The surface this binder covers on thymidine kinase from Acetobacteraceae is an exposed β-strand, together with the nearby N-terminus and parts of the flanking helices. The binder, a 69-residue miniprotein, lays one of its own strands alongside the target's and pairs with it through backbone hydrogen bonds.

Target sequence: MVRGILTVYAGPMFAGKSAHLLQEHPDVRSTLCLAPAFDTRSGAAIHSRVGLSRPARSVRAWPDDAAEYDHILLDEGHFMIAPHYAGDVVADINRTLDQGIHVSVSGLDTDFMRQAFDVMARLRAMADRYILLQARCHVCGAPAYWTAKKRQTAYVLETGDDDLYEARCESHWAPP

Starting binder: LEYKIEKDENGNSILKVKFKRDGQEYHIEFRAKSPEAFKVDEETGKITVKDENESKRKEHELDLLRLSQ

Predicted complex (target, then binder):
């Protein structure tokens, strides 16, 4: 079996990672879309800020039926750690690739303190294609590679949007 | 189109590409067993990876013009 291709879209919040993931346009019938299981009662989707979306399966573990698909799209790969994910998502992806299935992942490469998210660092080290995207600095509009948190909270791995986070360039990034 | 080839800690070849379109700058890394796997068509912006010594991987390509759309 020829090993599948791993593609990774990385960068700060607001960099268009999910849009690039969705724009791969693999065949809908042979593609499985995965998203974090933050609310098990809602239908999940991969959403982009440009309005593209696809239905997704909210998961806390790698799907039993992943091998029935030709391509897996995983959004928010950096969230696929305890307590949000059971086991080792990088190992699950590697096993899936060995079955000849293509995998594409979007996720934050660094947290709001500019420390690497471990899942994304491990994926970078094995990816066939790694695409680093940029956002625009919320202060000055220059290219931005950093996520900044606007106020102190207790958690590093925390969901939020532009009410809690901004993208910042090197000059305007600061800790909360 | 700006690119270079480096080695990772395991001896794999990494093709690092940088290009700018519509105010967006992309930094892309392609990974293969050897540097001969990479084909960069600077005229079209198409990157093809075919590792003749890698029996476990399919040939793949990325069209940089399509990515930047």
């Amino acid at each position: 079996m020829v090993r599948g291709i791993l593609t990774v879209y990385a960068g700060p919040m607001f960099a268009g990672k999910s849009a690039h993931l969705l724009q791969e346009h693999p065949d809908v019938r042979s593609t499985l879309c995965l998203a974090p299981a933050f609310d098990t009662r809602s239908g999940a989707a991969i959403h982009s800020r440009v309005g593209l979306s696809r239905p997704a399966r909210s998961v806390r573990a790698w799907p039993d039926d992943a091998a029935e698909y030709d391509h897996i799209l995983l959004d928010e790969g950096h969230f696929m750690i305890a307590p949000h994910y059971a086991g080792d998502v990088v190992a699950d992806i590697n096993r899936t690739l060995d079955q000849g299935i293509h995998v594409s992942v979007s996720g934050l490469d660094t947290d709001f303190m500019r420390q690497a998210f471990d899942v994304m660092a491990r994926l970078r080290a094995m990816a066939d294609r790694y695409i680093l995207l940029q956002a625009r600095c919320h202060v000055c509009g220059a290219p931005a590679y950093w996520t900044a948190k606007k106020r102190q909270t207790a958690y590093v791995l925390e969901t939020g949007d532009d009410d809690l986070y901004e993208a910042r360039c090197e000059s305007h990034w600061a800790p909360p | 189109l700006e690119y270079k080839i480096e080695k990772d800690e395991n001896g794999n070849s990494i093709l690092k590409v940088k290009f700018k379109r519509d105010g967006q700058e992309y930094h892309i890394e392609f990974r293969a067993k050897s540097p001969e796997a990479f084909k960069v068509d600077e005229e079209t912006g198409k990157i093809t990876v075919k590792d003749e010594n890698e029996s476990k991987r399919k040939e793949h390509e990325l069209d940089l013009l399509r990515l930047s759309q």

All structures and binding changes here come from computation, not experiment. Each trial makes substitutions in the template, the best design so far, and is compared with it. The starting binder is the first template.

Trial 1 makes the substitutions R31→A, R57→V and L67→F. The binder's R31 hydrogen-bonds to the target backbone at R124, A127 and D128, its R57 forms a salt bridge with target D128, and its L67 rests against target H20. Predicted affinity falls steeply. The variant cannot be placed reliably on the target, so its contacts are unknown, though losing the polar bonds of both arginines is a plausible cause.

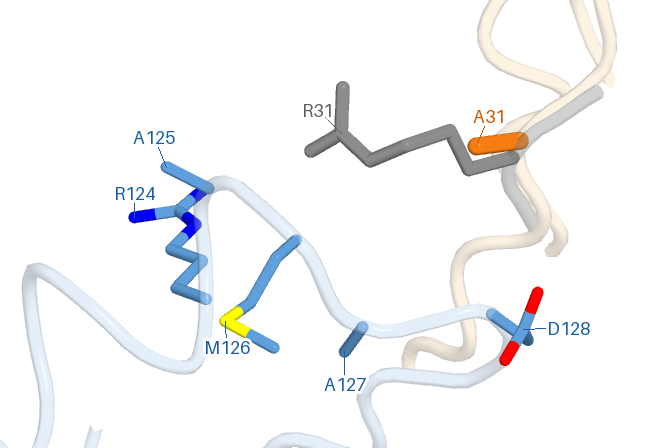
R31→A overlaid on the template's pose beside target residues R124 to D128, with the old side chain gray, the new one orange and the target blue. Dashes in these pictures mark polar contacts in a single prediction; the description keeps to bonds found in a majority of the models.

Trial 2 combines E25→A, F30→H and R66→Q. In the template, these residues respectively make a backbone hydrogen bond to target Q134, lie against target R129 and graze target H25. The variant is predicted to bind much worse. Binder A25 and H30 still touch the same partners, but the binder shifts and loses hydrogen bonds to target Y145 and R129, which may account for the drop.

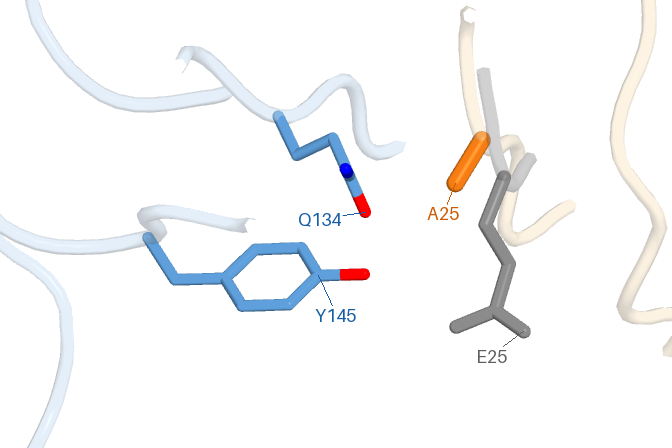
E25→A with target Q134 and Y145.

Trial 3 tests E25→S and E29→D. Binder E25 bonds through its backbone to target Q134, while binder E29 pairs with target Y130 and forms a salt bridge with target R124. Computed binding is essentially unchanged, and the template stays. The backbone bonds survive while the salt bridge disappears, suggesting that this charge pair is dispensable here.

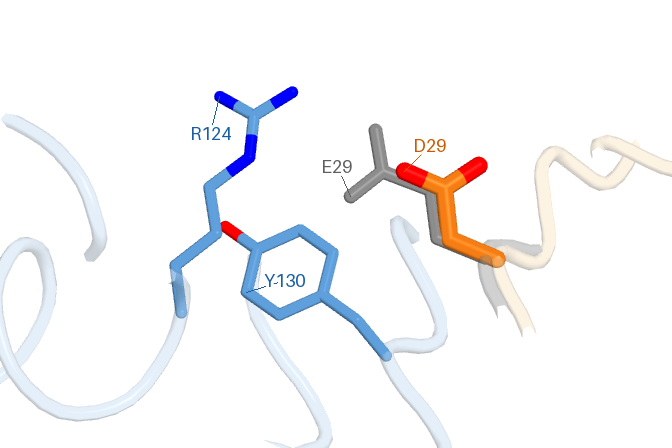
E29→D with target R124 and Y130.

Trial 4 brings together Q24→M, R57→F and L67→F. The old glutamine hydrogen-bonds to the backbone of target Q134, the arginine meets target R3 and D128, and the leucine touches target H20. Computed binding goes down. Binder M24 lies along target Q134 to R136 and binder F67 adds contact with target I131, but F57 finds no stable partner. Losing the arginine's contacts may outweigh the added packing.

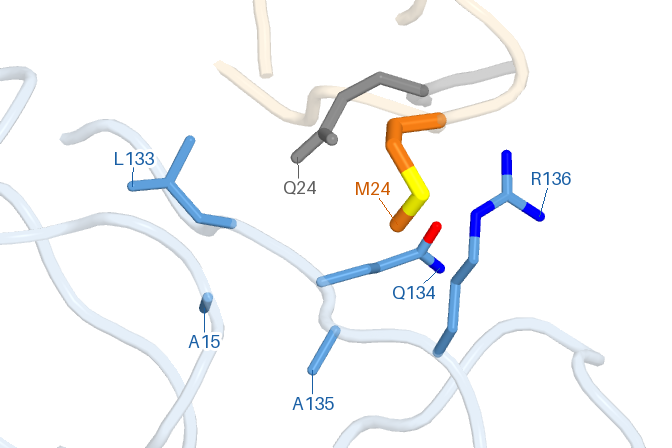
Q24→M with target A15 and L133 to R136.

Trial 5 makes Q24→M, E29→R and R31→E, replacing residues that bond to target Q134, to target R124 and Y130, and to the target backbone around A127. The set is predicted to weaken binding greatly, and no dependable bound arrangement emerges. One possible reason is that glutamate cannot donate hydrogen bonds to backbone carbonyls as arginine can.

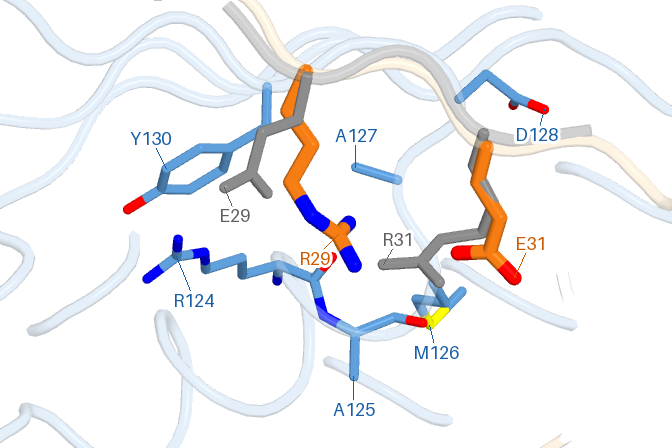
R31→E and E29→R overlaid on the template's pose, with target R124 to D128 and Y130.

Trial 6 introduces F30→W and R66→Y, where the phenylalanine leans on target R129 and the arginine only brushes target H25. Predicted affinity falls sharply. Binder W30 still meets target R129, but the binder's H60 and E61 lose their hold on that residue, and its Y66 makes no lasting contact. The larger ring may disturb its neighbours.

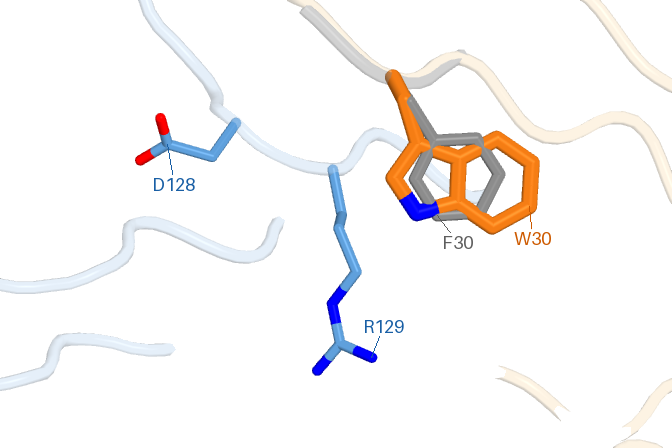
F30→W with target D128 and R129.

Trial 7 applies E29→V, K56→E and R66→N. Binder E29 engages target R124 and Y130, whereas the other two only skim the target, K56 at the N-terminus. Computed binding goes far down. Binder V29 keeps the backbone pairing and E56 gains a backbone bond to target R3, while the salt bridge and binder R31's packing against target A125 vanish. Since trial 3 tolerates losing that bridge, the contacts leave the size of the drop unexplained.

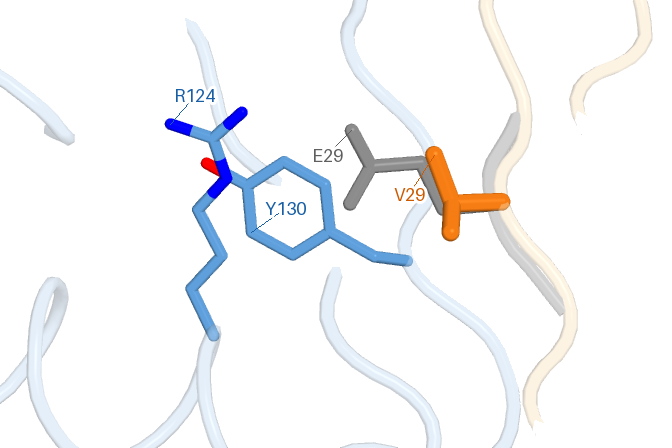
E29→V with target R124 and Y130.

Trial 8 pairs Q24→L with E25→T, at positions that both hydrogen-bond to target Q134. The variant is predicted to bind better and becomes the template, carrying both substitutions forward. Binder L24 nestles against target Q134, R136 and P143, T25 keeps the backbone bond, and binder D22 takes over from G23 in bonding to target R136. Leucine probably suits the proline ring and the arginine's nonpolar stem, and threonine generally favors strands, so either could contribute.

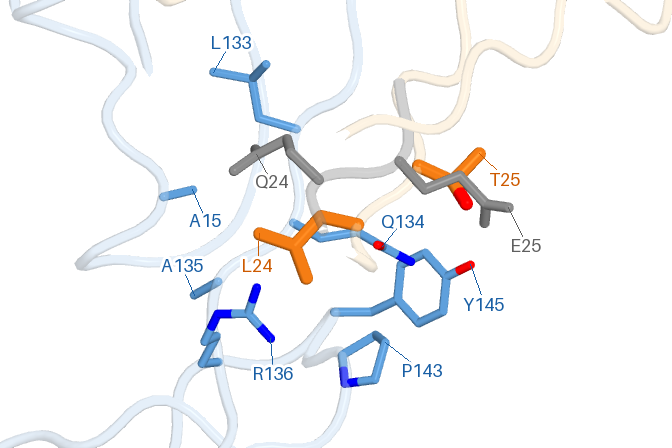
Q24→L and E25→T with target L133 to R136, P143 and Y145.

Trial 9 tries H27→Y, E29→K and K58→Y. The histidine bonds to target L132 and Y145, the glutamate to target R124 and Y130, and the lysine touches target V2. Predicted affinity falls a long way. The binder moves, and none of the new residues holds a steady contact. A bulkier ring and a positive charge facing target R124 may together upset the strand pairing.

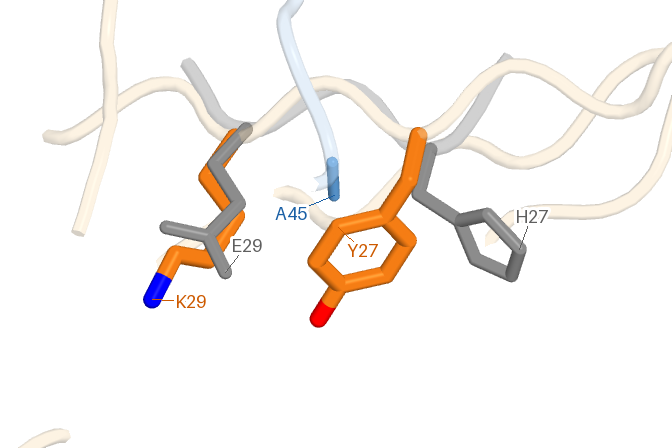
H27→Y and E29→K with target A45, the template overlaid on the variant's pose.

Trial 10 consists of I28→W, K56→I and K58→F. In this template, those positions respectively touch target I131, bond to the backbone of target R3 and touch target V2. The result is predicted to bind worse. Binder W28 reaches target I131 and L132, and binder F58 reaches target I5, D128 and R129, but the pose changes and binder Y26 leaves target H20 and L133. The large rings seem to gain contacts at the expense of existing ones.

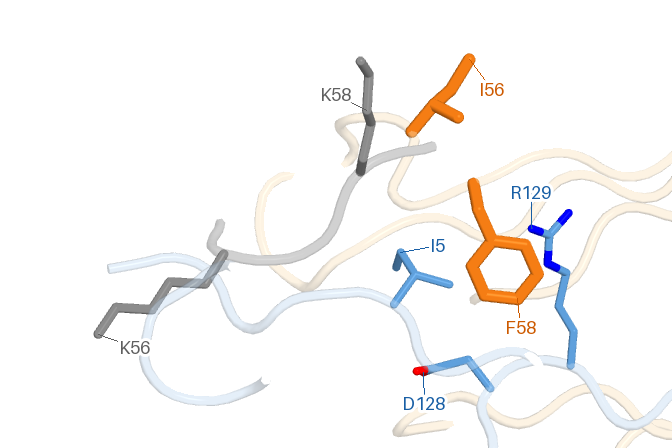
K58→F and K56→I with target I5, D128 and R129, the template overlaid on the variant's pose.

Trial 11 changes the pairing strand with T25→V, Y26→W and E29→F. The threonine bonds to target Q134, the tyrosine hydrogen-bonds to target H20 and touches L133, and the glutamate engages target R124 and Y130. Computed binding goes down. Backbone bonds persist and binder W26 adds target I131, but only packing remains at target H20 and R124. Nonpolar bulk may be a poor exchange at these partly polar sites.

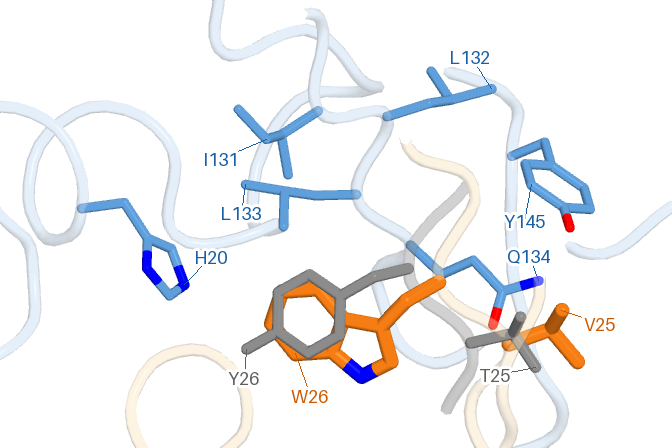
Y26→W and T25→V with target H20, I131 to Q134 and Y145.

Trial 12 makes F30→A and H60→F. Both old residues lie against target R129, and the histidine also meets target I5. Predicted affinity holds about level, so the template is kept. Binder A30 hardly reaches the target, while F60 covers target I5, D128 and R129, and the binder's L62 and L67 gain contacts. Gains and losses may simply cancel.

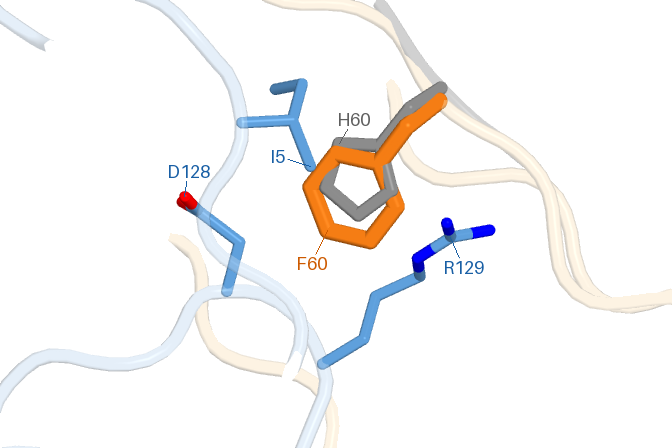
H60→F with target I5, D128 and R129.

Trial 13 combines H27→D, N53→D and K58→R. The histidine bonds to target L132 and Y145, the asparagine has no regular partner, and the lysine touches target V2. Predicted affinity rises, and all three substitutions pass into the template. Binder D27 preserves the histidine's contacts and D53 stays unengaged. Binder R58 hydrogen-bonds to the backbone of target R3 and G4 and forms a salt bridge with target D128. This network is the likeliest source of the gain, despite the nearby positive charge of target R3, although the trial does not isolate it.

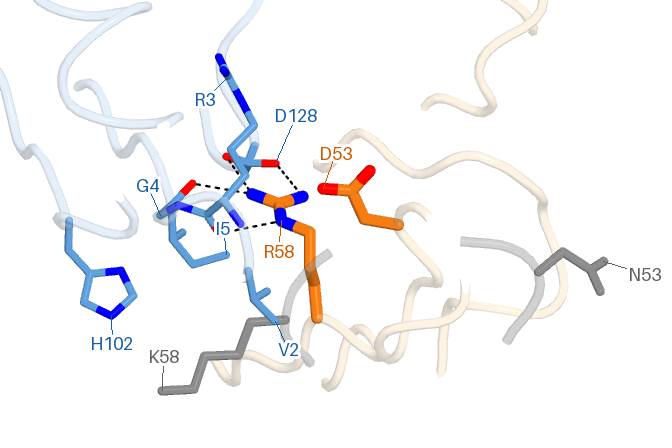
K58→R and N53→D with target V2 to I5, H102 and D128.

Trial 14 tests L24→Q and H60→L. The leucine sits against target R136 and P143, and the histidine against target I5 and R129. The pair is predicted to weaken binding severely. Binder Q24 regains its bond to target Q134, but L60 holds nothing steadily, and the binder slips, losing hydrogen bonds at both ends of its pairing strand. Packing at the two positions may help keep it seated.

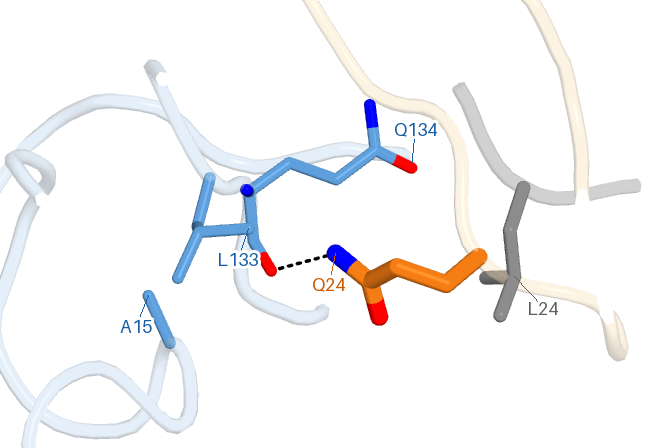
L24→Q with target A15, L133 and Q134, the template overlaid on the variant's pose.

Trial 15 introduces R58→K and L67→I. The arginine links the target's N-terminus and D128, while the leucine touches target H20 and bonds to it through the backbone. This variant is predicted to bind far worse. Neither replacement keeps a stable contact, and binder Y26 loses its hydrogen bond to target H20. Shape probably matters, since lysine lacks arginine's broad array of donors and isoleucine branches closer to the backbone than leucine.

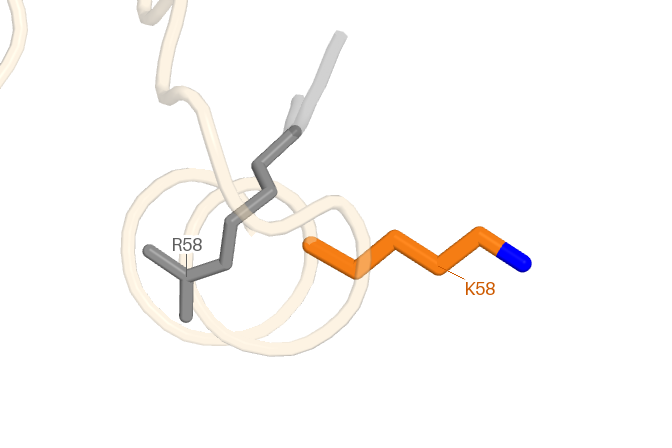
R58→K, with the template overlaid on the variant's pose.

Trial 16 applies T25→Q and R58→A, replacing the threonine that bonds to target Q134 and the arginine that bonds to target R3, G4 and D128. Computed binding goes down steeply. Binder Q25 makes only glancing contacts, A58 makes no lasting ones, and packing against target P143 and L132 is lost. This fits an important role for binder R58, though the change at position 25 may share the blame.

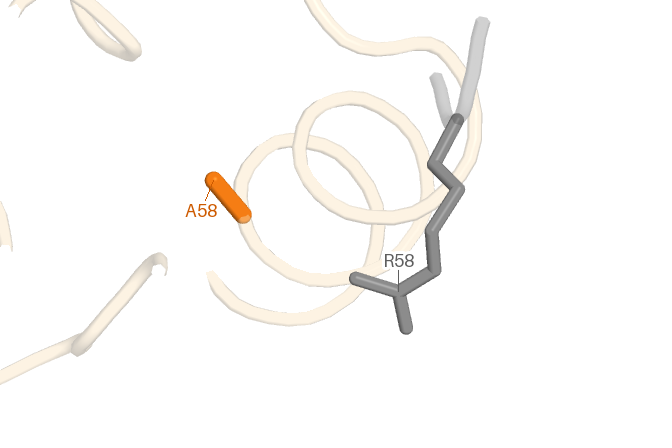
R58→A, with the template overlaid on the variant's pose.

The best design overall is the template from trial 13. It carries Q24→L, E25→T, H27→D, N53→D and K58→R, and is predicted to bind far better than the starting binder.

Final binder: LEYKIEKDENGNSILKVKFKRDGLTYDIEFRAKSPEAFKVDEETGKITVKDEDESKRREHELDLLRLSQ

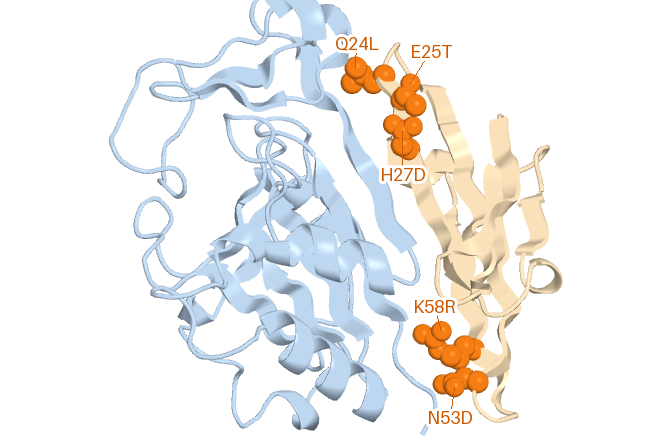
The whole final complex, with the target pale blue, the binder pale orange and the side chains that differ from the start as orange spheres.

The predictions favor a binder whose positions 25, 27, 29 and 31 keep their backbone bonds along target D128 to Q134. On that binder strand, the preferred set has leucine at 24 against target R136 and P143, threonine at 25, tyrosine at 26 for target H20, a compact polar residue at 27 for target Y145, an acidic residue at 29, and arginine at 31 for the backbone at the target's helix end. Elsewhere on the binder, they favor arginine at 58 between the target's N-terminus and D128, a ring at 60 over target I5 and R129, and leucine at 67 beside target H20.

The predictions disfavor combinations that remove the binder's arginines at 31, 57, 58 or 66, put a positive charge at 29, or place tryptophan at 26, 28 or 30. The contacts offer no clear reason for position 66, and because every trial changes several residues, each single-position preference remains an inference.